The target is oligoribonuclease.

Target sequence: MAVNDLRLVWLDMEMSGLDPEKERILEVAVVVTEPDLTLVAEGPVLVIHQSDEVLAGMDKWNTSTHGRSGLTEKVRTSVLTEEQAEDILLDFLAPLVPKGASPLCGNTISQDRRFMYKYMPRFESYFHYRNLDVSTLKELSRRWKPEVYKGFDKKSRHEALADIYESIDELRYYREHFIKL

Starting antibody Fv: VH: QVQLQQSGPRLVRPSQTLSLTCAISGDSISSSGSIWSWIRQSPSRGLEWLGRTLSFGTGINDYAVSVKSRITVNPDTSRNQFTLQLNSVTPEDTALYYCARTRYDQSQVMYSAFRYWGQGTLVTVSS VL: QSALTQPASVSGSPGQSITISCTGTSSDVGGYSKVNWYQQHPDKAPKVLLYEDSKRPSGVSSRFSGSKSGNTASLTISGLQAEDQADYHCSSKAWGSPPVFGGGTKLTVL

Structure prediction before any mutation:
């Protein structure tokens, strides 16, 4: 009754690198919105434990970025596994959004989906197979309306929850300035 | 230390609304990873989960099917408390009511277990 | 009516070990469900003994242990002591489902 088939589930992850065959998920967050992008619920921000070998194997950029933010130490001390993170995320989503109803929403979200497919397959299968990727609108605006493209200043803080809200704001910006309703 | 302090009437007449409050001290109701629930206990039914808050700003909640049409759980971040309202009560709603918290913790994952409980409020529904 | 089946009562003598069962189905206790156990003394709120089938919170004696096989979870109390006399509740929580509880077991220490 309270669950809406058109609600959108927004996701962002921090990873140890770009290749899901070598790298691991470090942090994940979700947010649920109505179709008009108003907030329904903010999910937990989950830091997932990874081995010292995974953390030592990060490239220079990831080592510096996650060290400076404090994420590396949180990952080292977390007791949360990928499977436990799946359970928590799914328990949060189930009363809010039906299985298979929401596309996976975010920015460059296909990259996150590659990691989900490998390390969080139950969570990945909760989404419709389609993505709602804000970067599609970014690339279209860059090509068709450069003035719109240049009008959004994205900070990319590399913190899962903050980056979700920035993606939502970016979609609001394109809805107002790029999409004819 | 986190404490949950309950308040509300102990006698409610049939067809009226049961209303209980759970005040939180030692932590914020909006603290990350916390989920706040109402649970009741009766001799005939044992422990029965009634519902939980899912969002502190929008009032989105998750309710047990058995009470879904009659229950409301509301967070109040300004008072650091949350409430239970159960409409149209009958004698079958007579029970010991608890508020409770589930929490995950990066050092211990306990989202499915109720670590913190209020003191309990025995509510009798009778004429 | 509880969703999970526990014996109504169990008894033992000091120093003995006892086991309390909690039986459900493949949709609750079985599968990916997390089983939790609570101890409840008279006039007190329940207290977590075990979570995620067998894990103990800080401060819970190692005399309490848990296991799960198929659709049945078990709480074992070794070296029974008088203060173990209480009600014991199991619960099961799977993602996307509300938690369900057993009917409770009264433990008497003779």
């Amino acid at each position: 009754m309270a669950v809406n088939d058109l609600r959108l589930v927004w996701l962002d992850m921090e990873m140890s690198g770009l290749d899901p065959e070598k790298e691991r998920i470090l942090e994940v967050a979700v947010v649920v919105t109505e179709p008009d992008l108003t907030l329904v619920a903010e999910g937990p921000v989950l830091v997932i434990h990874q081995s010292d070998e995974v953390l030592a194997g990060m490239d220079k950029w990831n080592t510096s970025t996650h060290g400076r933010s404090g994420l590396t130490e949180k990952v080292r001390t977390s007791v949360l596994t990928e499977e436990q993170a799946e359970d928590i995320l799914l328990d949060f989503l189930a009363p809010l959004v039906p299985k298979g109803a929401s596309p996976l929403c975010g920015n460059t979200i296909s990259q996150d989906r590659r990691f989900m497919y490998k390390y969080m397959p139950r969570f990945e299968s909760y989404f419709h197979y389609r993505n709602l990727d804000v970067s599609t609108l970014k690339e279209l605006s860059r090509r068709w309306k450069p003035e719109v493209y240049k009008g959004f200043d994205k900070k990319s803080r590399h913190e899962a929850l903050a980056d979700i809200y920035e993606s939502i704001d970016e979609l609001r910006y394109y809805r107002e300035h790029f999409i004819k309703l | 230390q986190v404490q949950l302090q309950q308040s509300g009437p102990r006698l409610v007449r049939p067809s009226q609304t049961l209303s209980l409050t759970c005040a939180i001290s030692g932590d914020s109701i909006s603290s990350s990873g916390s989920i706040w629930s109402w649970i009741r206990q009766s001799p005939s039914r044992g422990l029965e989960w009634l519902g939980r808050t899912l969002s502190f700003g929008t009032g989105i909640n998750d309710y047990a099917v058995s009470v879904k049409s009659r229950i409301t759980v509301n967070p109040d971040t300004s008072r650091n408390q949350f409430t239970l309202q159960l409409n149209s009560v009958t004698p079958e709603d007579t029970a010991l009511y608890y508020c409770a918290r589930t929490r995950y913790d990066q050092s211990q994952v306990m989202y499915s277990a109720f670590r913190y409980w209020g003191q309990g409020t025995l509510v009798t529904v009778s004429s | 009516q509880s969703a999970l089946t526990q014996p109504a009562s169990v008894s033992g003598s000091p120093g003995q070990s006892i086991t309390i069962s909690c039986t459900g189905t493949s949709s609750d206790v079985g599968g990916y469900s997390k089983v939790n156990w609570y101890q409840q003394h008279p006039d007190k709120a329940p207290k977590v003994l075990l979570y995620e089938d067998s894990k103990r919170p800080s401060g819970v004696s190692s005399r309490f242990s848990g296991s799960k096989s198929g659709n049945t979870a078990s709480l074992t109390i070794s070296g029974l002591q008088a203060e173990d006399q209480a009600d014991y509740h199991c619960s099961s929580k799977a993602w996307g489902s509300p938690p369900v509880f057993g009917g409770g077991t009264k433990l008497t220490v003779l």

All structures and effects on binding described here are computed, not measured.

The first trial, H:Gln106Val in CDR-H3, is computed to be strongly unfavorable. (H: and L: mark the heavy and light chains, target residues have no prefix, and each chain is numbered sequentially.) The glutamine hydrogen-bonds to Ser78 and pairs its backbone with that of Val79 in a target loop. The variant cannot be placed reliably, but valine has no polar side-chain group, and its β-branch may disturb the backbone pairing.

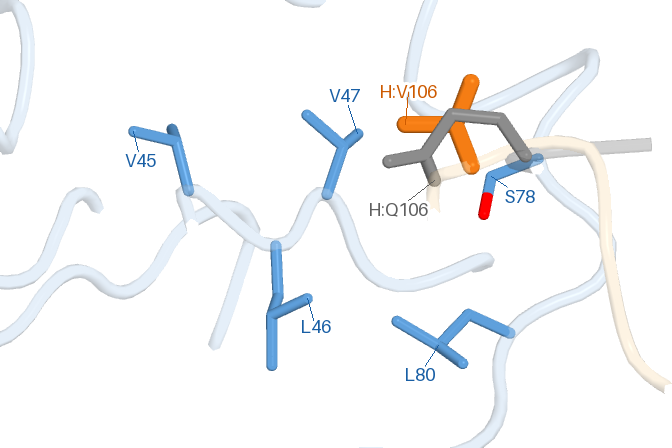
H:Gln106Val near Val45, Leu46, Val47, Ser78 and Leu80, with the old side chain gray, the new one orange and target residues blue. Only one of the repeated predictions is pictured each time, with dashes for its possible hydrogen bonds; some don't hold up in repeat predictions, and the text doesn't count them.

L:Glu52Asp, in CDR-L2 of the starting design, is also computed to be highly unfavorable. The glutamate hydrogen-bonds to Gln84 on a target helix. Aspartate keeps the charge but is one methylene shorter, so lost reach is a plausible cause, though there is no dependable structure to confirm it.

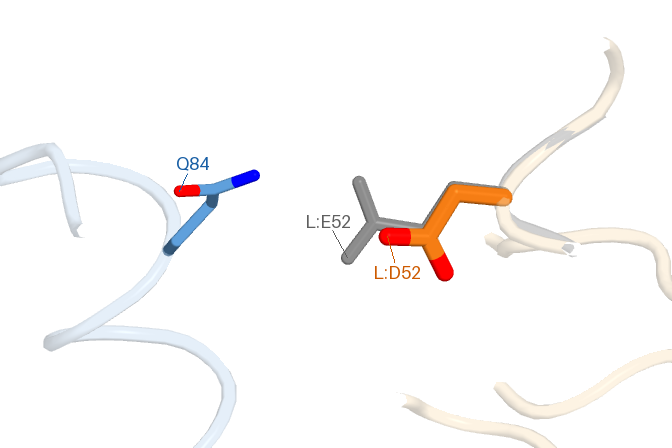
L:Glu52Asp beside Gln84, overlaid on the earlier pose.

In CDR-H2, H:Ile60Gln is computed to be unfavorable. The isoleucine rests against Val40 on a target strand, whereas the glutamine's placement is uncertain. An amide is costly to remove from water and probably makes a poor partner for this nonpolar surface.

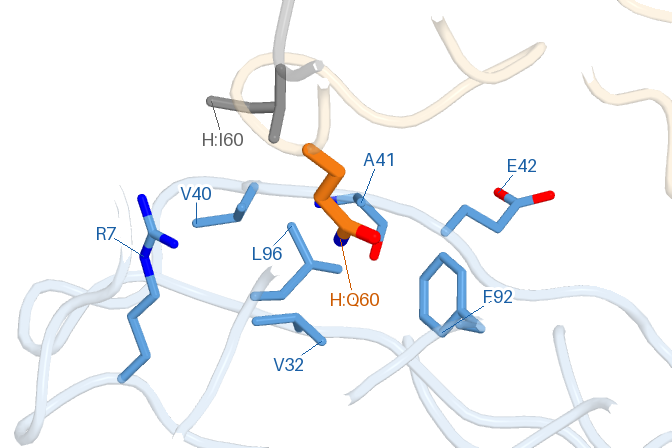
H:Ile60Gln on the earlier pose, near Val40, Ala41, Phe92 and Leu96.

Pairing H:Tyr104Ile with H:Val109Tyr in CDR-H3 gives a strongly unfavorable prediction. H:Tyr104 lies against Pro44, Leu46 and Ile88 and hydrogen-bonds to the Val45 backbone, while H:Val109 contacts Leu80 and Gln84. No clear binding mode emerges for the variant. Removing a ring could leave a gap at one site and adding one could crowd the other, but the effects cannot be separated.

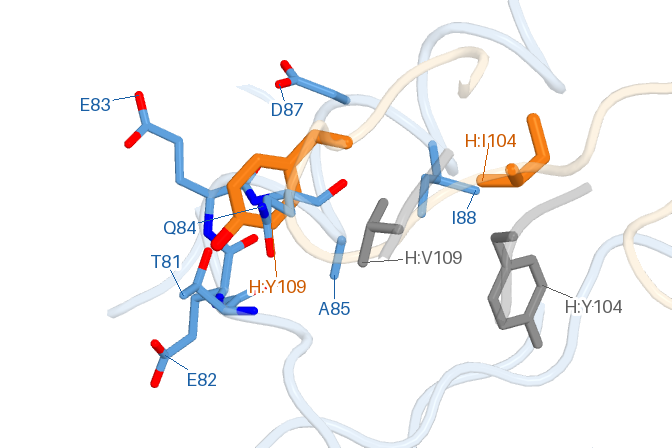
H:Tyr104Ile and H:Val109Tyr on the earlier pose, with Glu83, Gln84, Asp87 and Ile88.

The next trial combines H:Tyr104Phe, L:Tyr32Phe and L:Ser97Ala, and is computed to be unfavorable. Each change removes a hydroxyl, and the resulting complex is poorly defined. In the starting design, L:Tyr32 in CDR-L1 has no persistent contact and L:Ser97 in CDR-L3 only grazes Asp91. That makes the hydrogen bond from H:Tyr104 to Val45 the natural suspect, although it is not tested alone.

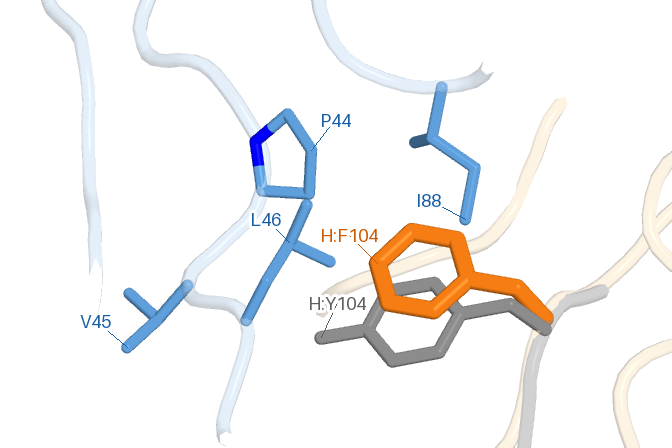
H:Tyr104Phe among Pro44, Val45, Leu46 and Ile88.

Together, L:Lys93His and L:Gly96Val in CDR-L3 are computed to be very unfavorable. Both original residues engage Asp91 on the helix, the lysine through a salt bridge and the glycine through a backbone hydrogen bond. The new contacts are unknown, but histidine is shorter and mostly neutral, and valine may not fit where glycine does.

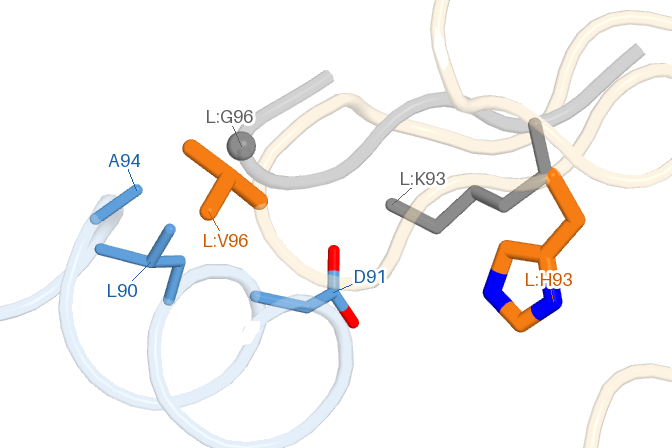
L:Lys93His and L:Gly96Val on the earlier pose, next to Leu90, Asp91 and Ala94.

On its own, L:Lys93Tyr comes out as strongly unfavorable in the calculation. A neutral ring cannot replace the salt bridge to Asp91, and the variant finds no settled position on the target. Replacing this lysine can thus be damaging even with L:Gly96 intact. The starting design remains the best design so far.

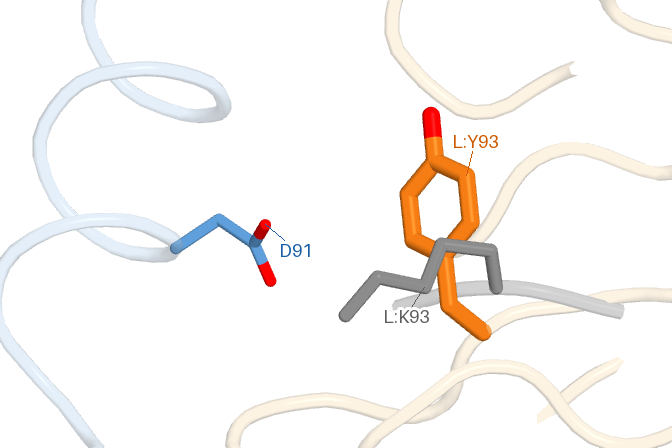
L:Lys93Tyr opposite Asp91, overlaid on the earlier pose.

Three CDR-H3 changes, H:Asp105Ser, H:Gln106Asn and H:Val109Pro, are jointly computed to be favorable and are carried forward. H:Ser105 brushes Val79, as the aspartate does before it. H:Asn106 gives up the glutamine's hydrogen bonds and only skims Thr77, Ser78 and Val79, while H:Pro109 trades packing against Leu80 and Gln84 for a backbone hydrogen bond to Gln84.

Other loops adjust too. H:Phe56 gains contact with Pro44 and H:Ile60 moves from Val40 to Phe92 and Pro95, while H:Thr58 loses its hydrogen bond to Val40 and L:Trp95 its packing against Asp91. Proline may stiffen CDR-H3, and removing an aspartate may ease repulsion from an acidic surface, but no single change can take the credit.

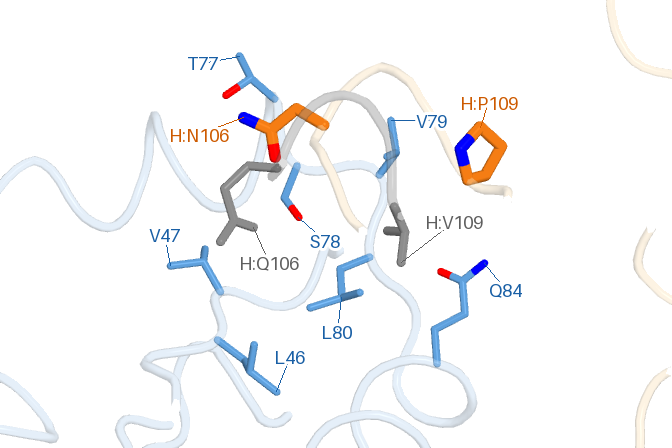
H:Gln106Asn and H:Val109Pro with Thr77, Ser78, Val79, Leu80 and Gln84.

Against this new background, H:Asn106Tyr is computed to be highly unfavorable. The asparagine makes only light contact with Thr77, Ser78 and Val79, so there is little to lose by removing it. More likely the large ring cannot be accommodated beside the target loop, although the variant's geometry is too uncertain to show a clash.

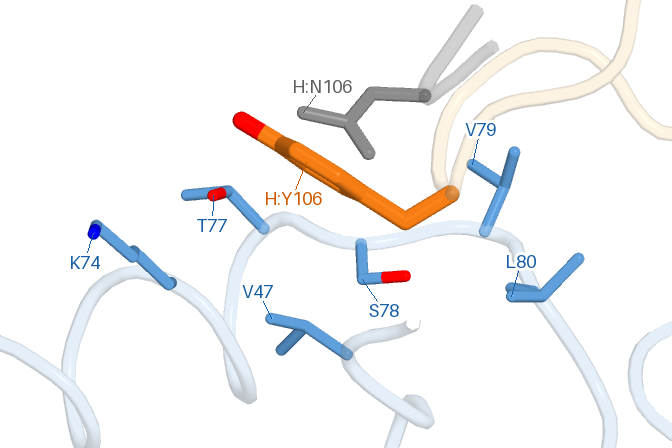
H:Asn106Tyr on the earlier pose, near Val47, Thr77, Ser78 and Val79.

The prediction for H:Pro109His is unfavorable. The backbone hydrogen bond to Gln84 gives way to glancing contacts with Val79 and Gln84. Farther off, H:Ile60 loses Phe92 and Pro95, and L:Trp95 exchanges Asp87 for Tyr126. Such distant effects suggest that the proline helps set how the whole Fv sits, and it stays.

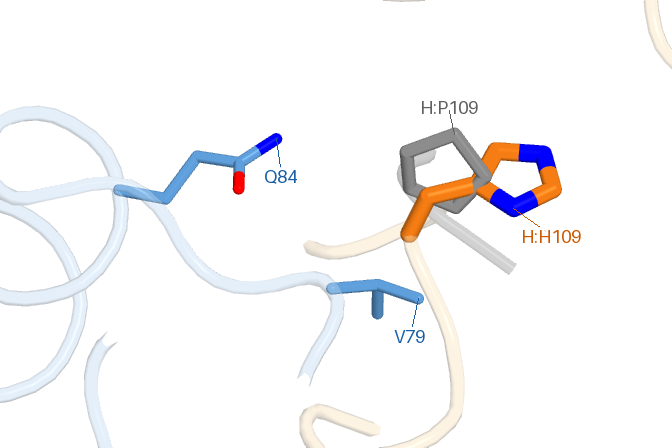
H:Pro109His beside Val79 and Gln84.

Combining H:Gln108Leu with L:Gly96Ile is computed to be strongly unfavorable, and leaves no trustworthy complex. H:Gln108 in CDR-H3 has only a marginal contact with Val79, whereas the L:Gly96 backbone bonds to Asp91. As with valine earlier, a branched side chain at L:96 may obstruct that close approach, but both trials include a second change.

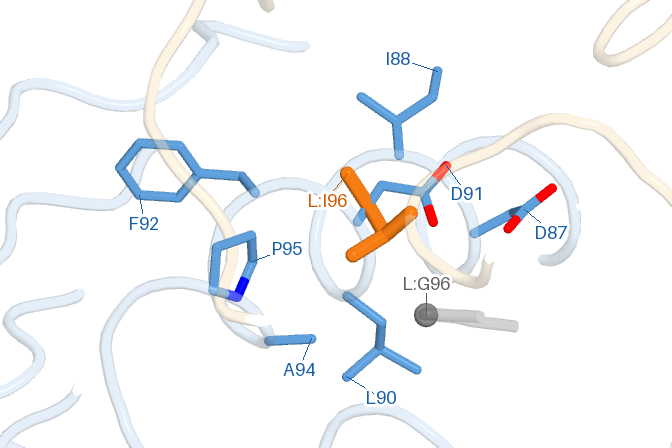
L:Gly96Ile on the earlier pose, facing Asp87, Leu90, Asp91 and Ala94.

H:Asn106Gln, which restores the starting residue, is computed to be favorable and gives the best design so far. The asparagine's faint contacts are replaced by the hydrogen bond to Ser78 and the backbone pairing with Val79. Glutamine seems to offer the right reach and polarity on a slender chain, which valine, asparagine and tyrosine each fail to match. The earlier triple change therefore probably gains from H:Ser105, H:Pro109 or both, despite its asparagine.

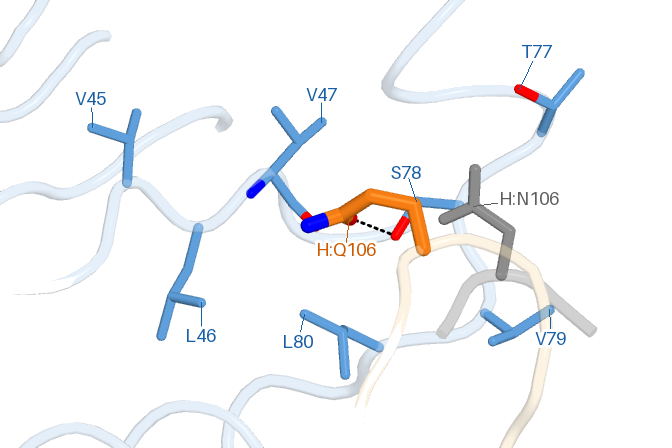
H:Asn106Gln among Val45, Val47, Ser78, Val79 and Leu80.

For L:Lys93Arg, the computed effect is very unfavorable. In the best design so far, the lysine forms salt bridges with both Asp87 and Asp91. Arginine keeps the charge yet yields no convincing arrangement, perhaps because its broad guanidinium group cannot fit where the compact amine does. Taken with the histidine and tyrosine variants, this suggests that shape matters here as well as charge.

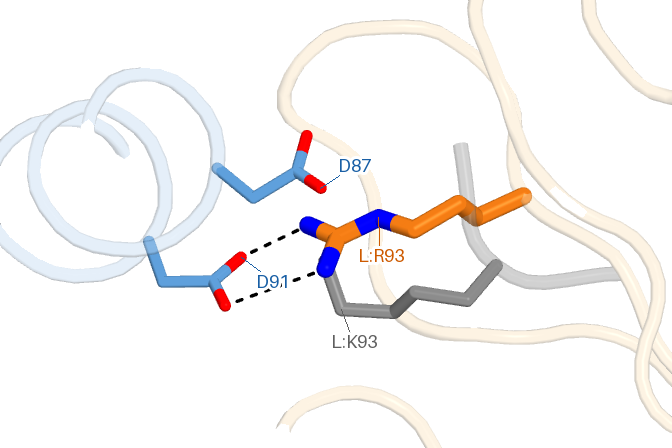
L:Lys93Arg with Asp87 and Asp91.

A trial of H:Phe56Met, H:Thr58Tyr and L:Lys34Asn is computed to be strongly unfavorable. In CDR-H2, H:Phe56 nestles against Pro44, Ile88 and Phe92, and H:Thr58 contacts Ala41 and hydrogen-bonds to the Glu42 backbone. L:Lys34 in CDR-L1 forms a salt bridge with Glu83. The changes remove a ring, add bulk beside a strand and delete a charge. Without a reliable model of the variant, any of them could be responsible.

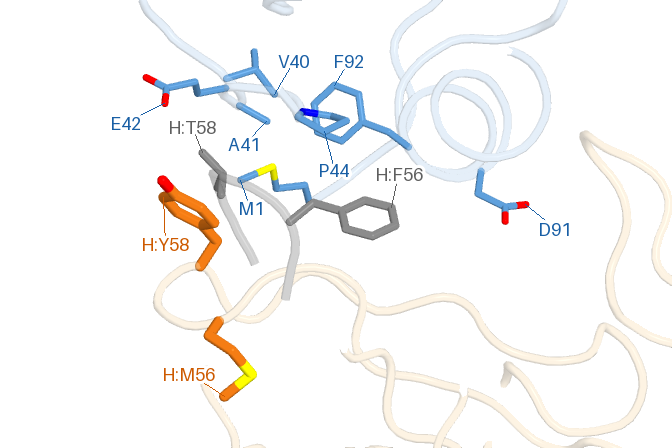
H:Phe56Met and H:Thr58Tyr on the earlier pose, near Ala41, Glu42, Pro44 and Phe92.

In CDR-H2, H:Gly57Arg with H:Gly59Trp is computed to be favorable, and both changes are kept. Where glycine scarcely reaches Glu42 and Gly43, H:Arg57 lies against Glu42, Val45 and Leu161 and forms a salt bridge with Glu42. Its long aliphatic stem and charged tip suit that mixed surface. Neither residue at H:59 makes a lasting target contact, so the contacts point to the arginine, though the tryptophan could contribute indirectly.

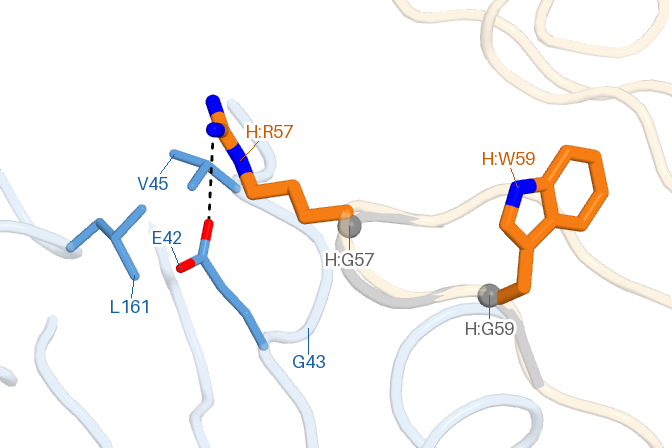
H:Gly57Arg and H:Gly59Trp with Glu42, Gly43, Val45 and Leu161.

L:Trp95Phe in CDR-L3 is computed to be roughly neutral and is not adopted. Both rings lie against the same helical residues, Glu83, Glu86, Asp87, Leu90 and Arg122. An aromatic face appears to be enough here, with no evident need for the larger indole.

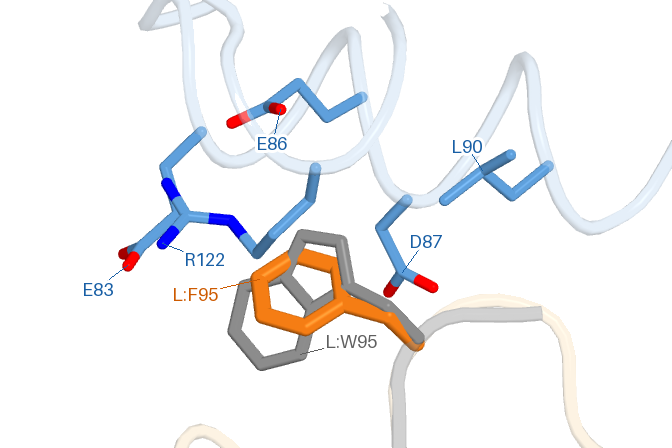
L:Trp95Phe against Glu83, Glu86, Asp87, Leu90 and Arg122.

Introducing H:Arg57Leu, H:Ile60Lys and L:Ser97Arg together is computed to be highly unfavorable. Leucine cannot keep the Glu42 salt bridge, lysine brings a charge to where H:Ile60 meets Phe92, Pro95 and Leu96, and arginine adds bulk where L:Ser97 just reaches Asp91. The complex is too uncertain to apportion blame, though a penalty for lysine would agree with the earlier glutamine result at H:60.

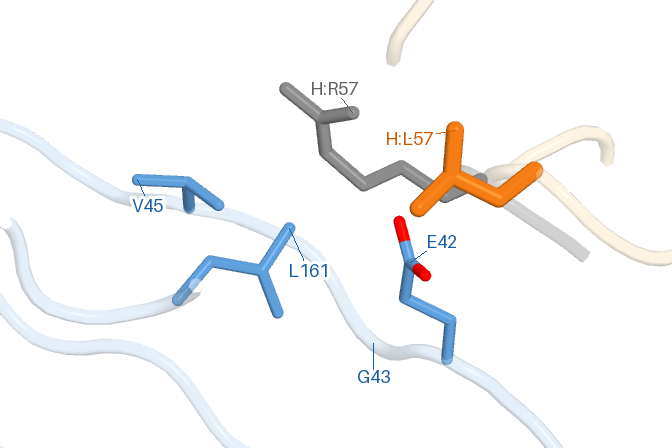
H:Arg57Leu on the earlier pose, near Glu42, Gly43, Val45 and Leu161.

The best design overall carries H:Gly57Arg, H:Gly59Trp, H:Asp105Ser and H:Val109Pro. It is computed to be far more favorable than the start, and its interface is predicted with confidence.

Final sequence: VH: QVQLQQSGPRLVRPSQTLSLTCAISGDSISSSGSIWSWIRQSPSRGLEWLGRTLSFRTWINDYAVSVKSRITVNPDTSRNQFTLQLNSVTPEDTALYYCARTRYSQSQPMYSAFRYWGQGTLVTVSS VL: QSALTQPASVSGSPGQSITISCTGTSSDVGGYSKVNWYQQHPDKAPKVLLYEDSKRPSGVSSRFSGSKSGNTASLTISGLQAEDQADYHCSSKAWGSPPVFGGGTKLTVL

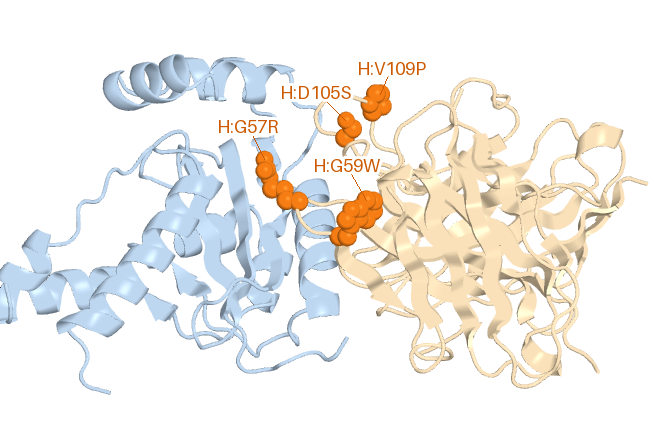
The whole final complex, with the target pale blue, the binder pale orange and side chains that differ from the start as orange spheres.

The predictions favor a binder that meets this target's acidic residues with well-fitted positive charges: L:Lys93 at Asp87 and Asp91, H:Arg52 at Asp91, L:Lys34 at Glu83 and H:Arg57 at Glu42. The nonpolar surface between strand and helix suits aromatic and aliphatic side chains, with H:Phe56 against Pro44, Ile88 and Phe92, H:Tyr104 against Ile88, and H:Ile60 against Phe92, Pro95 and Leu96. In CDR-H3 they favor glutamine at H:106, which in the final model bonds to the backbones of Val45, Val47 and Val79, along with the pair H:Ser105 and H:Pro109. Either tryptophan or phenylalanine serves at L:95.

They argue against replacing L:Lys93, even with arginine, shortening L:Glu52, making H:60 polar, putting histidine at H:109, or placing a shorter or bulkier residue at H:106. On the weaker evidence of combined changes, they also favor keeping tyrosine at H:104 and avoiding branched side chains at L:96.